# Side-chain recognition between a nanobody and a BolA-like protein

A protein surface that mixes charged and nonpolar groups poses a double problem. A binder must cover the nonpolar atoms closely while compensating the polar ones for the water they lose. The target here, a eukaryotic BolA-like protein, presented such a surface, with alanine, valine, leucine and proline lying beside lysine and carboxylates on its helices and adjoining loops.

Target sequence: MATETISAAQPVEHAIKAKLTALLMPSELTITNDSWQHRHHAPMRAQGGGSGETHFTVKVISEAFHGKSSMQRHRMIYAALSDEFQNGLHALSLHTKTPQESQKASDAQSS

Starting nanobody (VHH) sequence: EVQLVESGGGVVQPGGSLRLSCAASGFTFSTNSMYWYRQAAGIERELIASINSRGLPIYVKSVKGRFTISRDNSENTMYLQMNSLRAEDTGLYYCATLLRDRLTGELYFHWGQGTLVTVSS

Co-folded model of the target and the binder:
């Protein structure tokens, strides 16, 4: 049992996951670290134990989005993570759906 | 140097109340999110509540309605009011914040030492 496993390697991703899980109680939450895709040339790597955690794609399915526009959903997530933006989170690509919207997308694809 | 010092833990009967405090120093408290985590025996630390620099609280489902997180930026102190305590609330309670090392640029969680809450059977 490792009691120290929380965010030793990926502290920003941990913070995003913890806050959004608590805020939205999502049925699905996928967080992808995109930070390497925004680096200049691959041979120029970060030194030391830096997290490399500046760009993320977040896919979240939650009932908490019911009755909210895409803009409203994005604003609530950015408000929850505003301090993380001050601390180095640079960009967040958000894909937000209710479970019903996710089911409609699947149904449309199959028809 | 960054310090987070929790206090207010103790032994309480089911249904009782406790108020935890987290005194912070060594960083700009007013611009950082603050977090309460709980660690019960045999499990990993889990987030139970957070509060951002503007005072927006977030609670996990198991404590929502029973716990209230707050902050006093003038005193550099965060609080957790715990009501209607249950046996499953027993554990070490940690405050934490996400900081950037100014020399390396590395982000890290800084943790307090924890304060023990025991809800007796």
């Amino acid at each position: 049992m490792a009691t120290e496993t929380i965010s030793a390697a990926q502290p920003v991703e941990h913070a995003i996951k913890a806050k959004l899980t608590a805020l939205l109680m999502p049925s699905e939450l996928t967080i992808t670290n995109d930070s390497w895709q925004h680096r200049h040339h691959a041979p120029m790597r970060a030194q030391g134990g830096g997290s490399g955690e500046t760009h993320f794609t977040v896919k979240v399915i939650s009932e908490a989005f019911h009755g909210k526009s895409s803009m409203q959903r994005h604003r609530m997530i950015y408000a929850a993570l505003s301090d993380e933006f001050q601390n180095g989170l640079h960009a967040l690509s958000l894909h937000t759906k209710t479970p019903q919207e996710s089911q409609k997308a699947s149904d449309a694809q199959s028809s | 140097e960054v310090q987070l010092v929790e206090s207010g833990g103790g032994v309480v009967q089911p249904g009782g109340s406790l108020r935890l405090s987290c005194a912070a120093s060594g960083f700009t408290f007013s611009t950082n999110s603050m977090y309460w985590y709980r660690q019960a025996a045999g499990i990993e630390r889990e987030l139970i509540a957070s509060i951002n620099s503007r005072g927006l609280p977030i609670y996990v489902k198991s404590v929502k309605g029973r716990f209230t997180i707050s902050r006093d930026n003038s005193e550099n102190t965060m609080y957790l009011q715990m009501n209607s305590l249950r046996a499953e609330d027993t554990g070490l309670y940690y405050c934490a914040t996400l900081l950037r090392d100014r020399l390396t640029g590395e982000l890290y969680f800084h943790w307090g030492q924890g304060t023990l809450v025991t809800v007796s059977s």

Every structure and outcome below was computed, and binding was never measured. Residues are numbered sequentially along each chain, without an antibody numbering scheme. Each candidate was made from, and compared with, the best design up to that point, called the incumbent.

## S33R

Modeling suggested that, upon S33R in CDR1, the binder lost much of its affinity for the target. The serine had lain against target D83, hydrogen bonding to it through both side chain and backbone, and had also bonded to target K19. The arginine candidate could not be placed reliably on the target. Arginine can pair with aspartate, but it was probably too long for this space and would have brought positive charge near the lysine. Serine stayed.

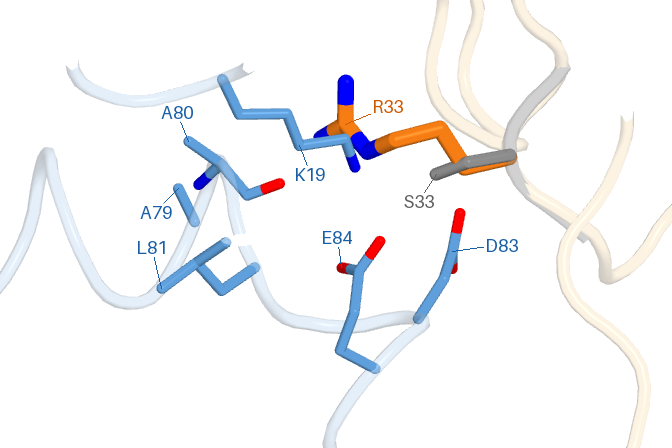
S33R laid onto the earlier pose, with the old side chain in gray, the new one in orange and target residues, including K19, D83 and E84, in blue. Dashes in these pictures mark polar contacts in a single prediction; only those that persist from model to model count as bonds in the text.

## S50K

As far as binding the target went, S50K in CDR2 was predicted to be severely detrimental. The serine had only grazed target K19, and with lysine in its place no dependable complex emerged. Since there was little contact to lose, crowding or repulsion between the lysines was the likelier cause. The substitution was dropped.

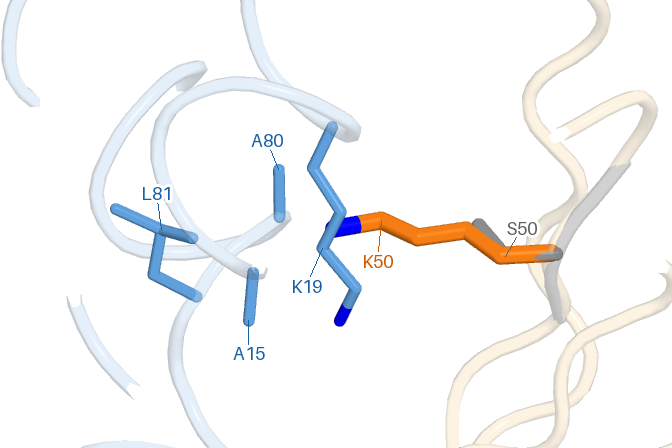
S50K superimposed on the earlier pose, near target A15, K19, A80 and L81.

## N32R and I58N

In the candidate combining N32R in CDR1 with I58N in CDR2, predicted recognition of the target was poorer. Arginine preserved the hydrogen bond from position 32 to target N87. At position 58, asparagine still met target A22 and L23 but lost the isoleucine's contact with K19, while binder F109 parted from target S7. An amide is a plausible misfit on a nonpolar patch, although neither substitution was tested alone. Both were discarded.

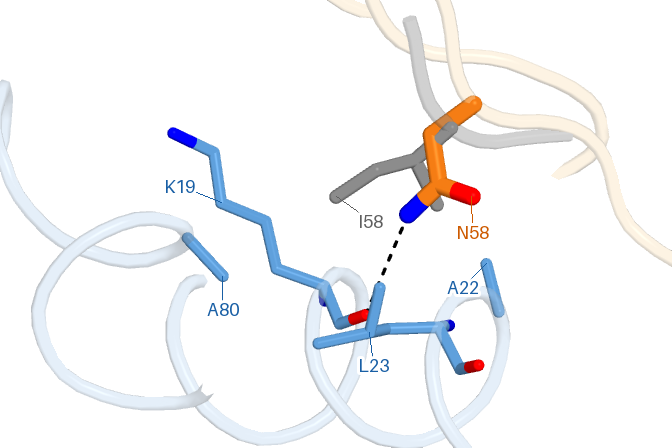
I58N beside target K19, A22, L23 and A80.

## S53H

Upon S53H in CDR2, the modeled binder lost affinity. Histidine kept the serine's backbone and side-chain hydrogen bonds to target D83 and also leaned against that residue. Binder I58 and V60 gained contacts with target A80 and A22, respectively, while binder F109 lost target S7. These changes did not readily explain the decline, and the starting design remained the incumbent.

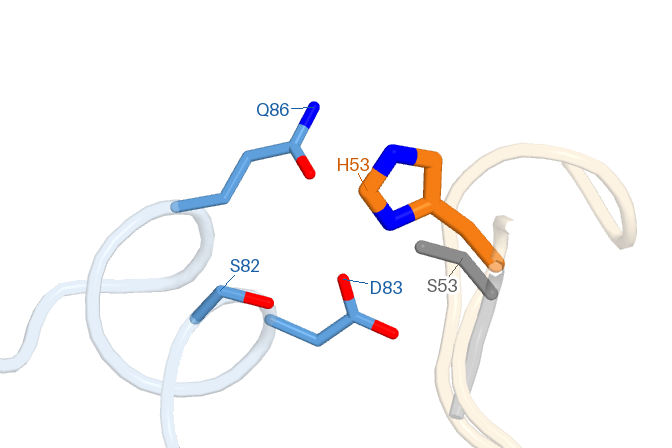
S53H with target S82, D83 and Q86.

## R100Q

For computed binding, R100Q in CDR3 was about neutral. Arginine had donated a hydrogen bond to the backbone of target N87, whereas glutamine made no lasting contact. The bond apparently contributed little in this design, as can happen where water offers a ready substitute. With no gain in view, arginine was kept.

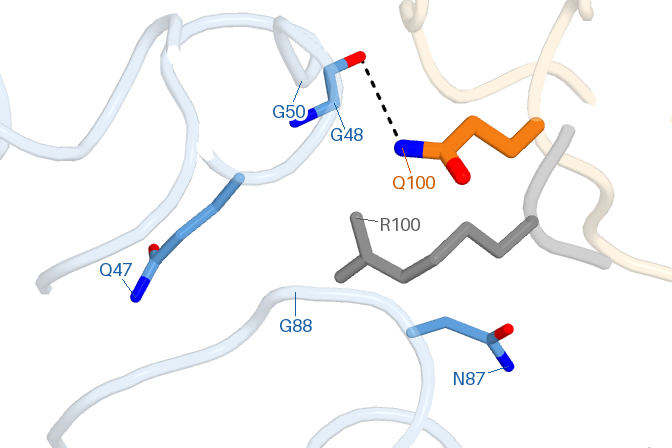
R100Q near target Q47, G48, G50, N87 and G88.

## F109W

In the F109W candidate, predicted recognition was far better. This CDR3 phenylalanine had rested on target S7 and on the helical residues P11, H14 and A15. Tryptophan gave up S7, kept the helical contacts and added a hydrogen bond to the backbone of P11. Nearby, binder L98 took over contact with target V12 from binder L107.

The indole ring offers a broad face and an NH donor that phenylalanine lacks, so it probably suited a site where nonpolar surface adjoined an available carbonyl. This candidate became the incumbent.

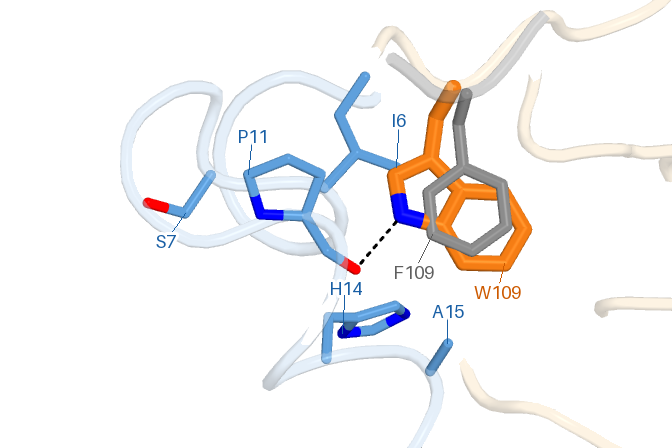
F109W against target I6, S7, P11, H14 and A15.

## N52K

Modeling indicated that N52K in CDR2 cost the binder a great deal of affinity. Asparagine had hydrogen bonded to the backbone of target A79, and the lysine candidate had no trustworthy binding orientation. A long, charged chain may have been hard to accommodate so close to that helix and to target K19. It was not carried forward.

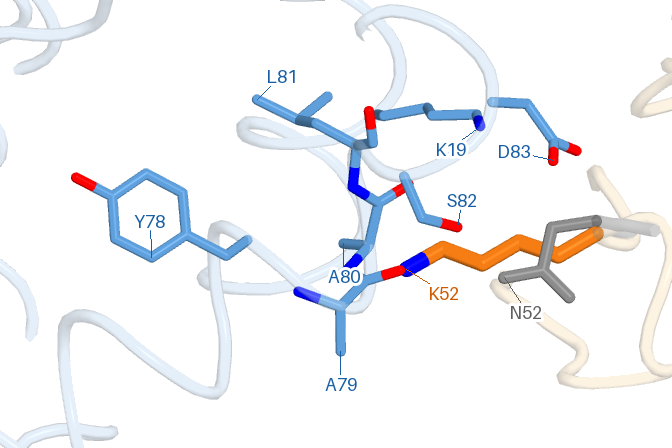
N52K overlaid on the earlier pose, among target K19 and Y78 through D83.

## Y59F

With respect to binding, Y59F in CDR2 was predicted to be neutral. Tyrosine and phenylalanine alike only brushed target A22, suggesting that the hydroxyl had little part in recognition. The incumbent kept its tyrosine.

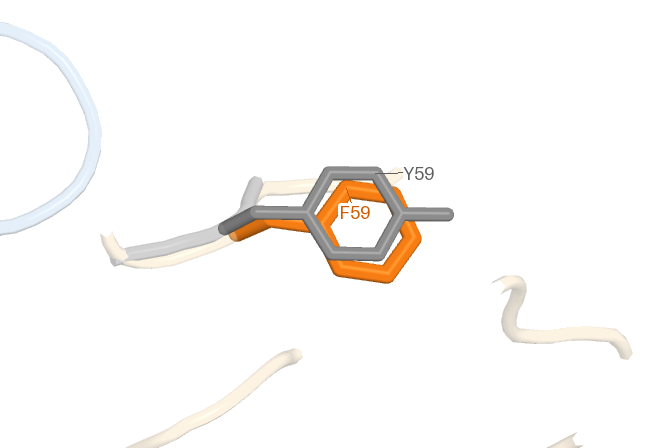
Y59F, with no target residue near enough to be drawn.

## R100S

In the R100S candidate, modeled recognition was poorer. Serine lost the arginine's hydrogen bond to the target N87 backbone and found no stable partner. Elsewhere, binder L56 reached target A79, and binder W111 formed a main-chain hydrogen bond with target E4. Glutamine had lost the same N87 bond without penalty, albeit before F109W, so that loss alone was an incomplete explanation. Arginine again stayed.

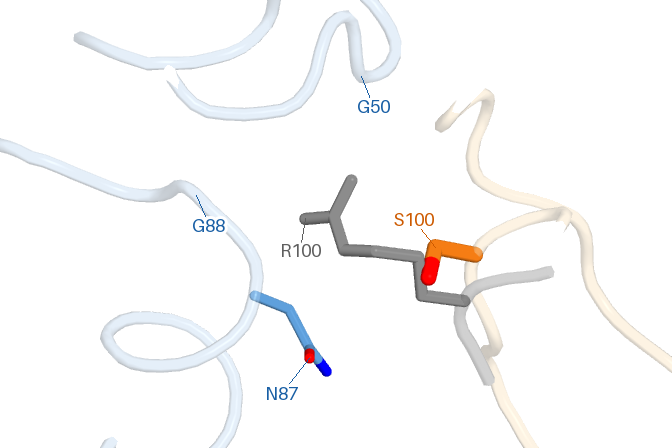
R100S near target G50, N87 and G88.

## N52T

Modeling suggested that, upon N52T, the binder gained affinity. Threonine surrendered the asparagine's hydrogen bond to the target A79 backbone and made only glancing contact with target K19, A79, A80, S82 and D83. Its CDR2 neighbors gained, however, as L56 settled on target A79 and I58 on target A80. The backbone of binder V2 also bonded to target T3.

Taken with the lysine result, this suggested that a compact residue let the loop sit closer, and that fit mattered more than the original bond. N52T joined F109W in the incumbent.

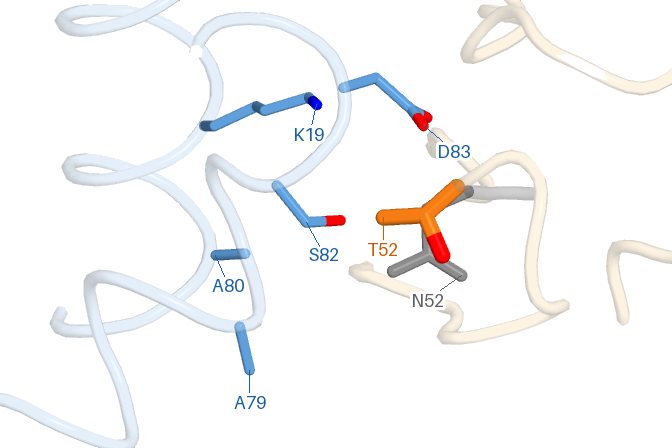
N52T among target K19, A79, A80, S82 and D83.

## L98S and R100K

For predicted binding, the CDR3 pair L98S and R100K was detrimental. Leucine had covered target P11 and V12, whereas serine scarcely reached P11. Lysine lay near target N87 without reproducing the arginine's hydrogen bond. A new contact between binder L107 and target P11 did not compensate. Loss of nonpolar cover was a reasonable explanation, but the two effects could not be separated, and neither substitution was kept.

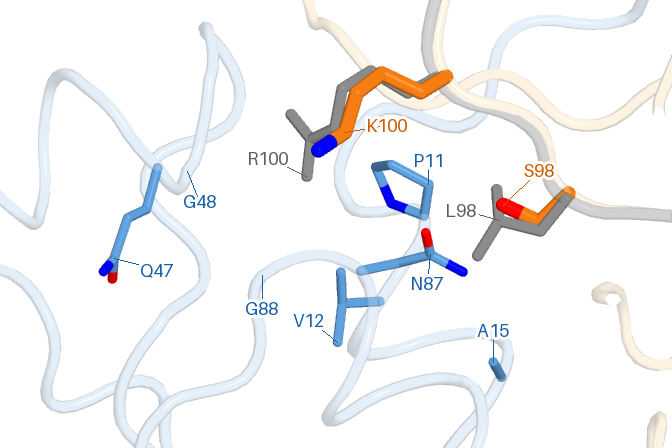
L98S and R100K with target residues including P11, V12, N87 and G88.

## Y35D

In the Y35D candidate, computed recognition was essentially intact. The CDR1 tyrosine had lain along target K19 and hydrogen bonded to target E84, while the shorter aspartate held no persistent contact. The contacts did not explain this tolerance, though attraction to the lysine at a distance may have offset the loss. The incumbent was unchanged.

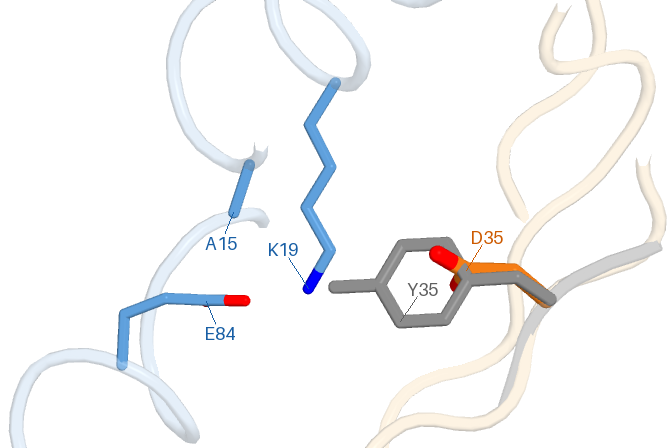
Y35D facing target A15, K19 and E84.

## G105P and W109R

Upon G105P and W109R together in CDR3, the binder suffered a large loss of predicted affinity. Glycine had only skimmed target G50. Tryptophan had covered target P11, H14 and A15, bonded to the P11 backbone and, in this incumbent, shared a main-chain hydrogen bond with target I6. The candidate yielded no credible arrangement of the complex. Arginine may have been a poor replacement for the ring, proline may have distorted the loop, or both. The pair was rejected.

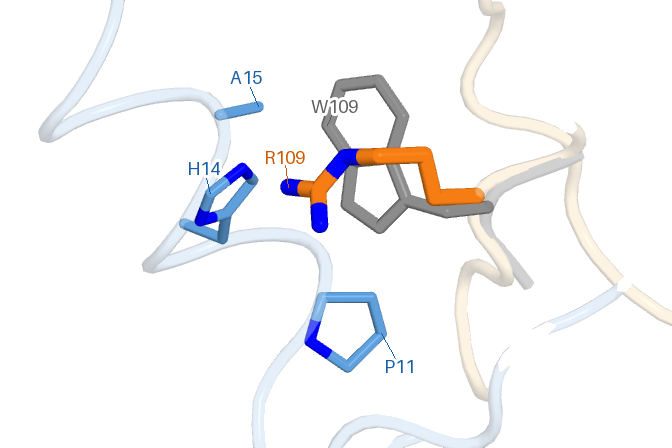
W109R laid onto the earlier pose, beside target P11, H14 and A15.

## H110Y

As far as modeled binding went, H110Y in CDR3 was neutral. Histidine had rested against target T5, whereas tyrosine made slight contact with target T3, and binder E106 gained contact with target G50. This exchange near the target's N terminus seemed to matter little, and histidine was retained.

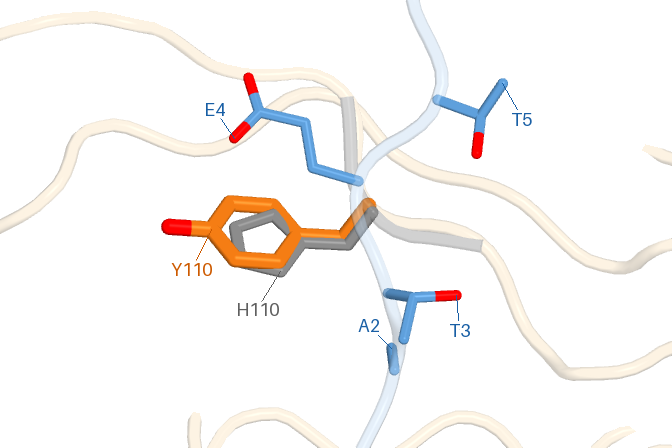
H110Y alongside target A2, T3, E4 and T5.

## Y35E

In the Y35E candidate, predicted recognition was preserved. Glutamate replaced the tyrosine's packing against target K19 with a salt bridge, but put a negative charge close to target E84, formerly a hydrogen-bond partner. The bond from binder V2 to target T3 also disappeared. Attraction and repulsion may have roughly canceled, although the similar result with aspartate suggested that the position was simply permissive. Tyrosine stayed.

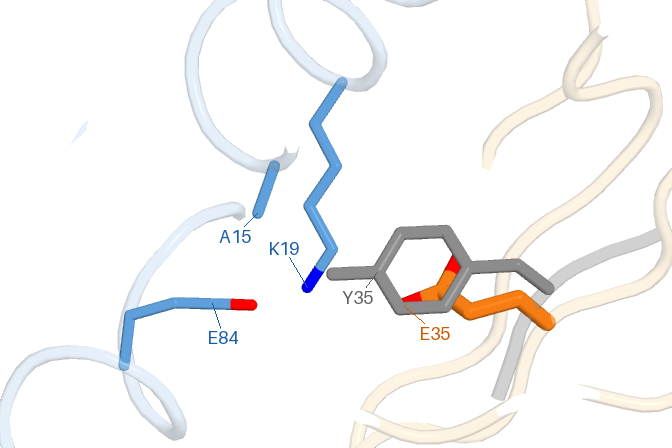
Y35E with target A15, K19 and E84.

## S33W

Modeling suggested that S33W sharply reduced the binder's affinity. In place of the serine's close hydrogen bonding with target K19 and D83, no reliable binding mode was found. Tryptophan and arginine differ greatly in chemistry but are both large, so their shared outcome pointed to limited room, a need for the hydroxyl, or both. The incumbent stood.

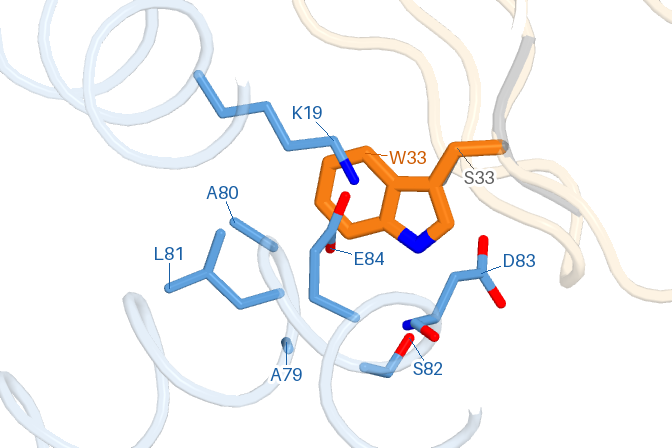
S33W superimposed on the earlier pose, near target residues including K19, D83 and E84.

## E106S

In terms of binding, E106S in CDR3 was computed to be neutral. Glutamate had been at the fringe of target G50 and S51, and serine had no consistent contact. Binder V2 lost its bond to target T3 and binder W111 left target I6, with little apparent cost. The substitution was not adopted.

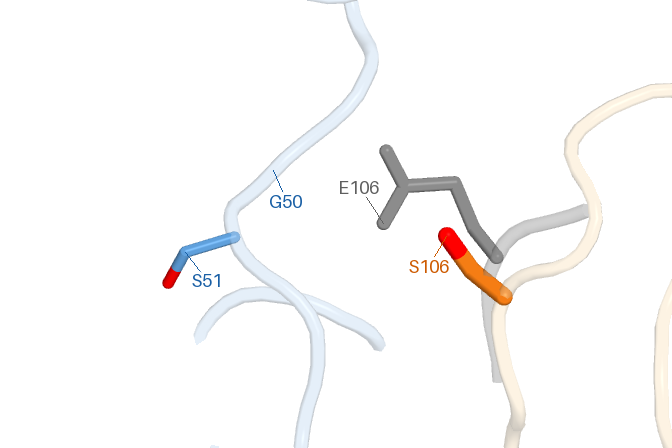
E106S near target G50 and S51.

## N32Y and L107H

In the candidate carrying N32Y in CDR1 and L107H in CDR3, predicted recognition was better. Both original residues had been only loosely engaged in the incumbent, asparagine with target D83 and N87, and leucine with target P11, V12, S51 and N87. Tyrosine now lay against N87, while histidine covered P11 and V12 and hydrogen bonded to the N87 backbone. The backbone of binder T31 also gained a bond to N87, whereas binder R100 lost its own and binder V2 released target T3.

Histidine combines a flat ring with polar nitrogens, which plausibly suited the junction of a nonpolar patch and a loop backbone. The gain nevertheless belonged to the pair, and both entered the incumbent.

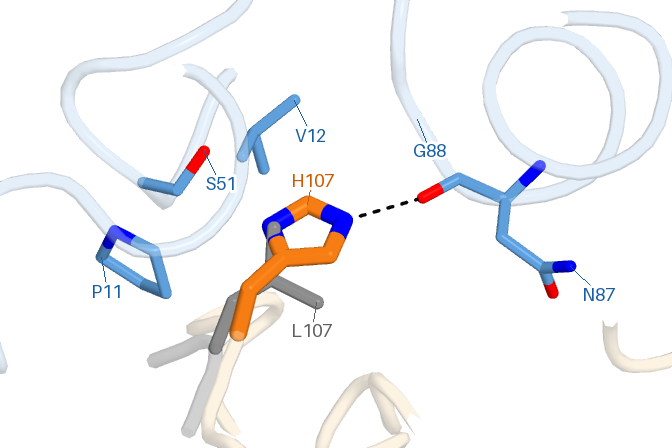
L107H among target P11, V12, S51, N87 and G88.

## Y32Q

Upon Y32Q, the modeled binder retained its affinity. Glutamine exchanged the ring's contact with target N87 for a hydrogen bond to the same residue, and the backbone bond from binder T31 was lost. An aromatic residue therefore seemed unnecessary at position 32. This hinted at a role for binder H107 in the preceding gain, without isolating it. Tyrosine was kept.

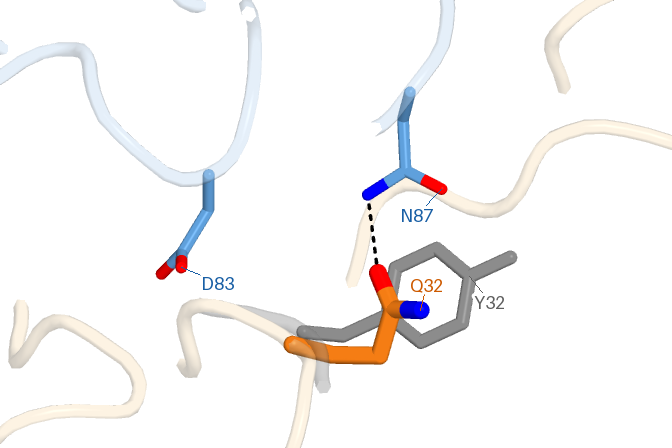
Y32Q beside target D83 and N87.

## The final design

The best design overall carried N32Y, N52T, L107H and F109W. It was predicted to bind far better than the starting nanobody, and its interface was modeled with confidence.

Final sequence: EVQLVESGGGVVQPGGSLRLSCAASGFTFSTYSMYWYRQAAGIERELIASITSRGLPIYVKSVKGRFTISRDNSENTMYLQMNSLRAEDTGLYYCATLLRDRLTGEHYWHWGQGTLVTVSS

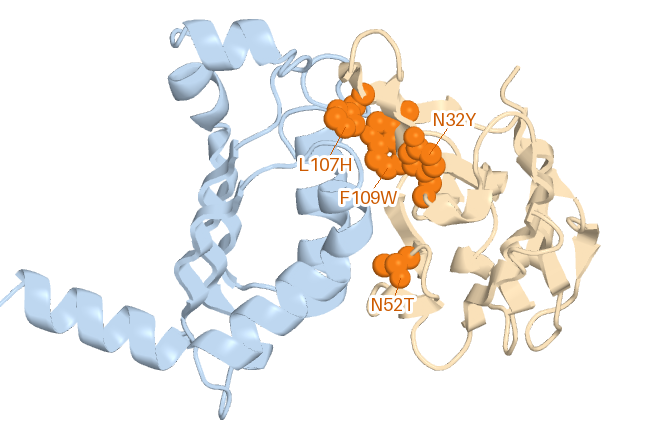
The whole final complex, with the target in pale blue, the binder in pale orange and the side chains that differ from the start as orange spheres.

## What the target asked of a binder

On the target helix bearing P11, V12, H14 and A15, the predictions favored rings that could both cover surface and hydrogen bond to backbone. Tryptophan at binder position 109 was the clearest case. Histidine at 107 and leucine at 98 completed the cover, though the evidence for each came from paired substitutions.

Around target K19, A79 and D83, they favored small polar binder residues: serine at 33, 50 and 53, and threonine at 52. Binder L56 and I58 supplied nonpolar contact alongside them, and framework residues Y37, L47, K61 and W111 extended the interface but were never varied. Position 32 accepted tyrosine or glutamine against target N87. Binder positions 35, 59, 106 and 110 tolerated the substitutions tried, while position 100 gave mixed results.

Above all, the predictions argued against long, bulky or positively charged side chains at binder positions 33, 50 and 52, and less strongly against histidine at 53. More tentatively, they disfavored exchanging the nonpolar surface at 58, 98 or 109 for a small polar or charged group.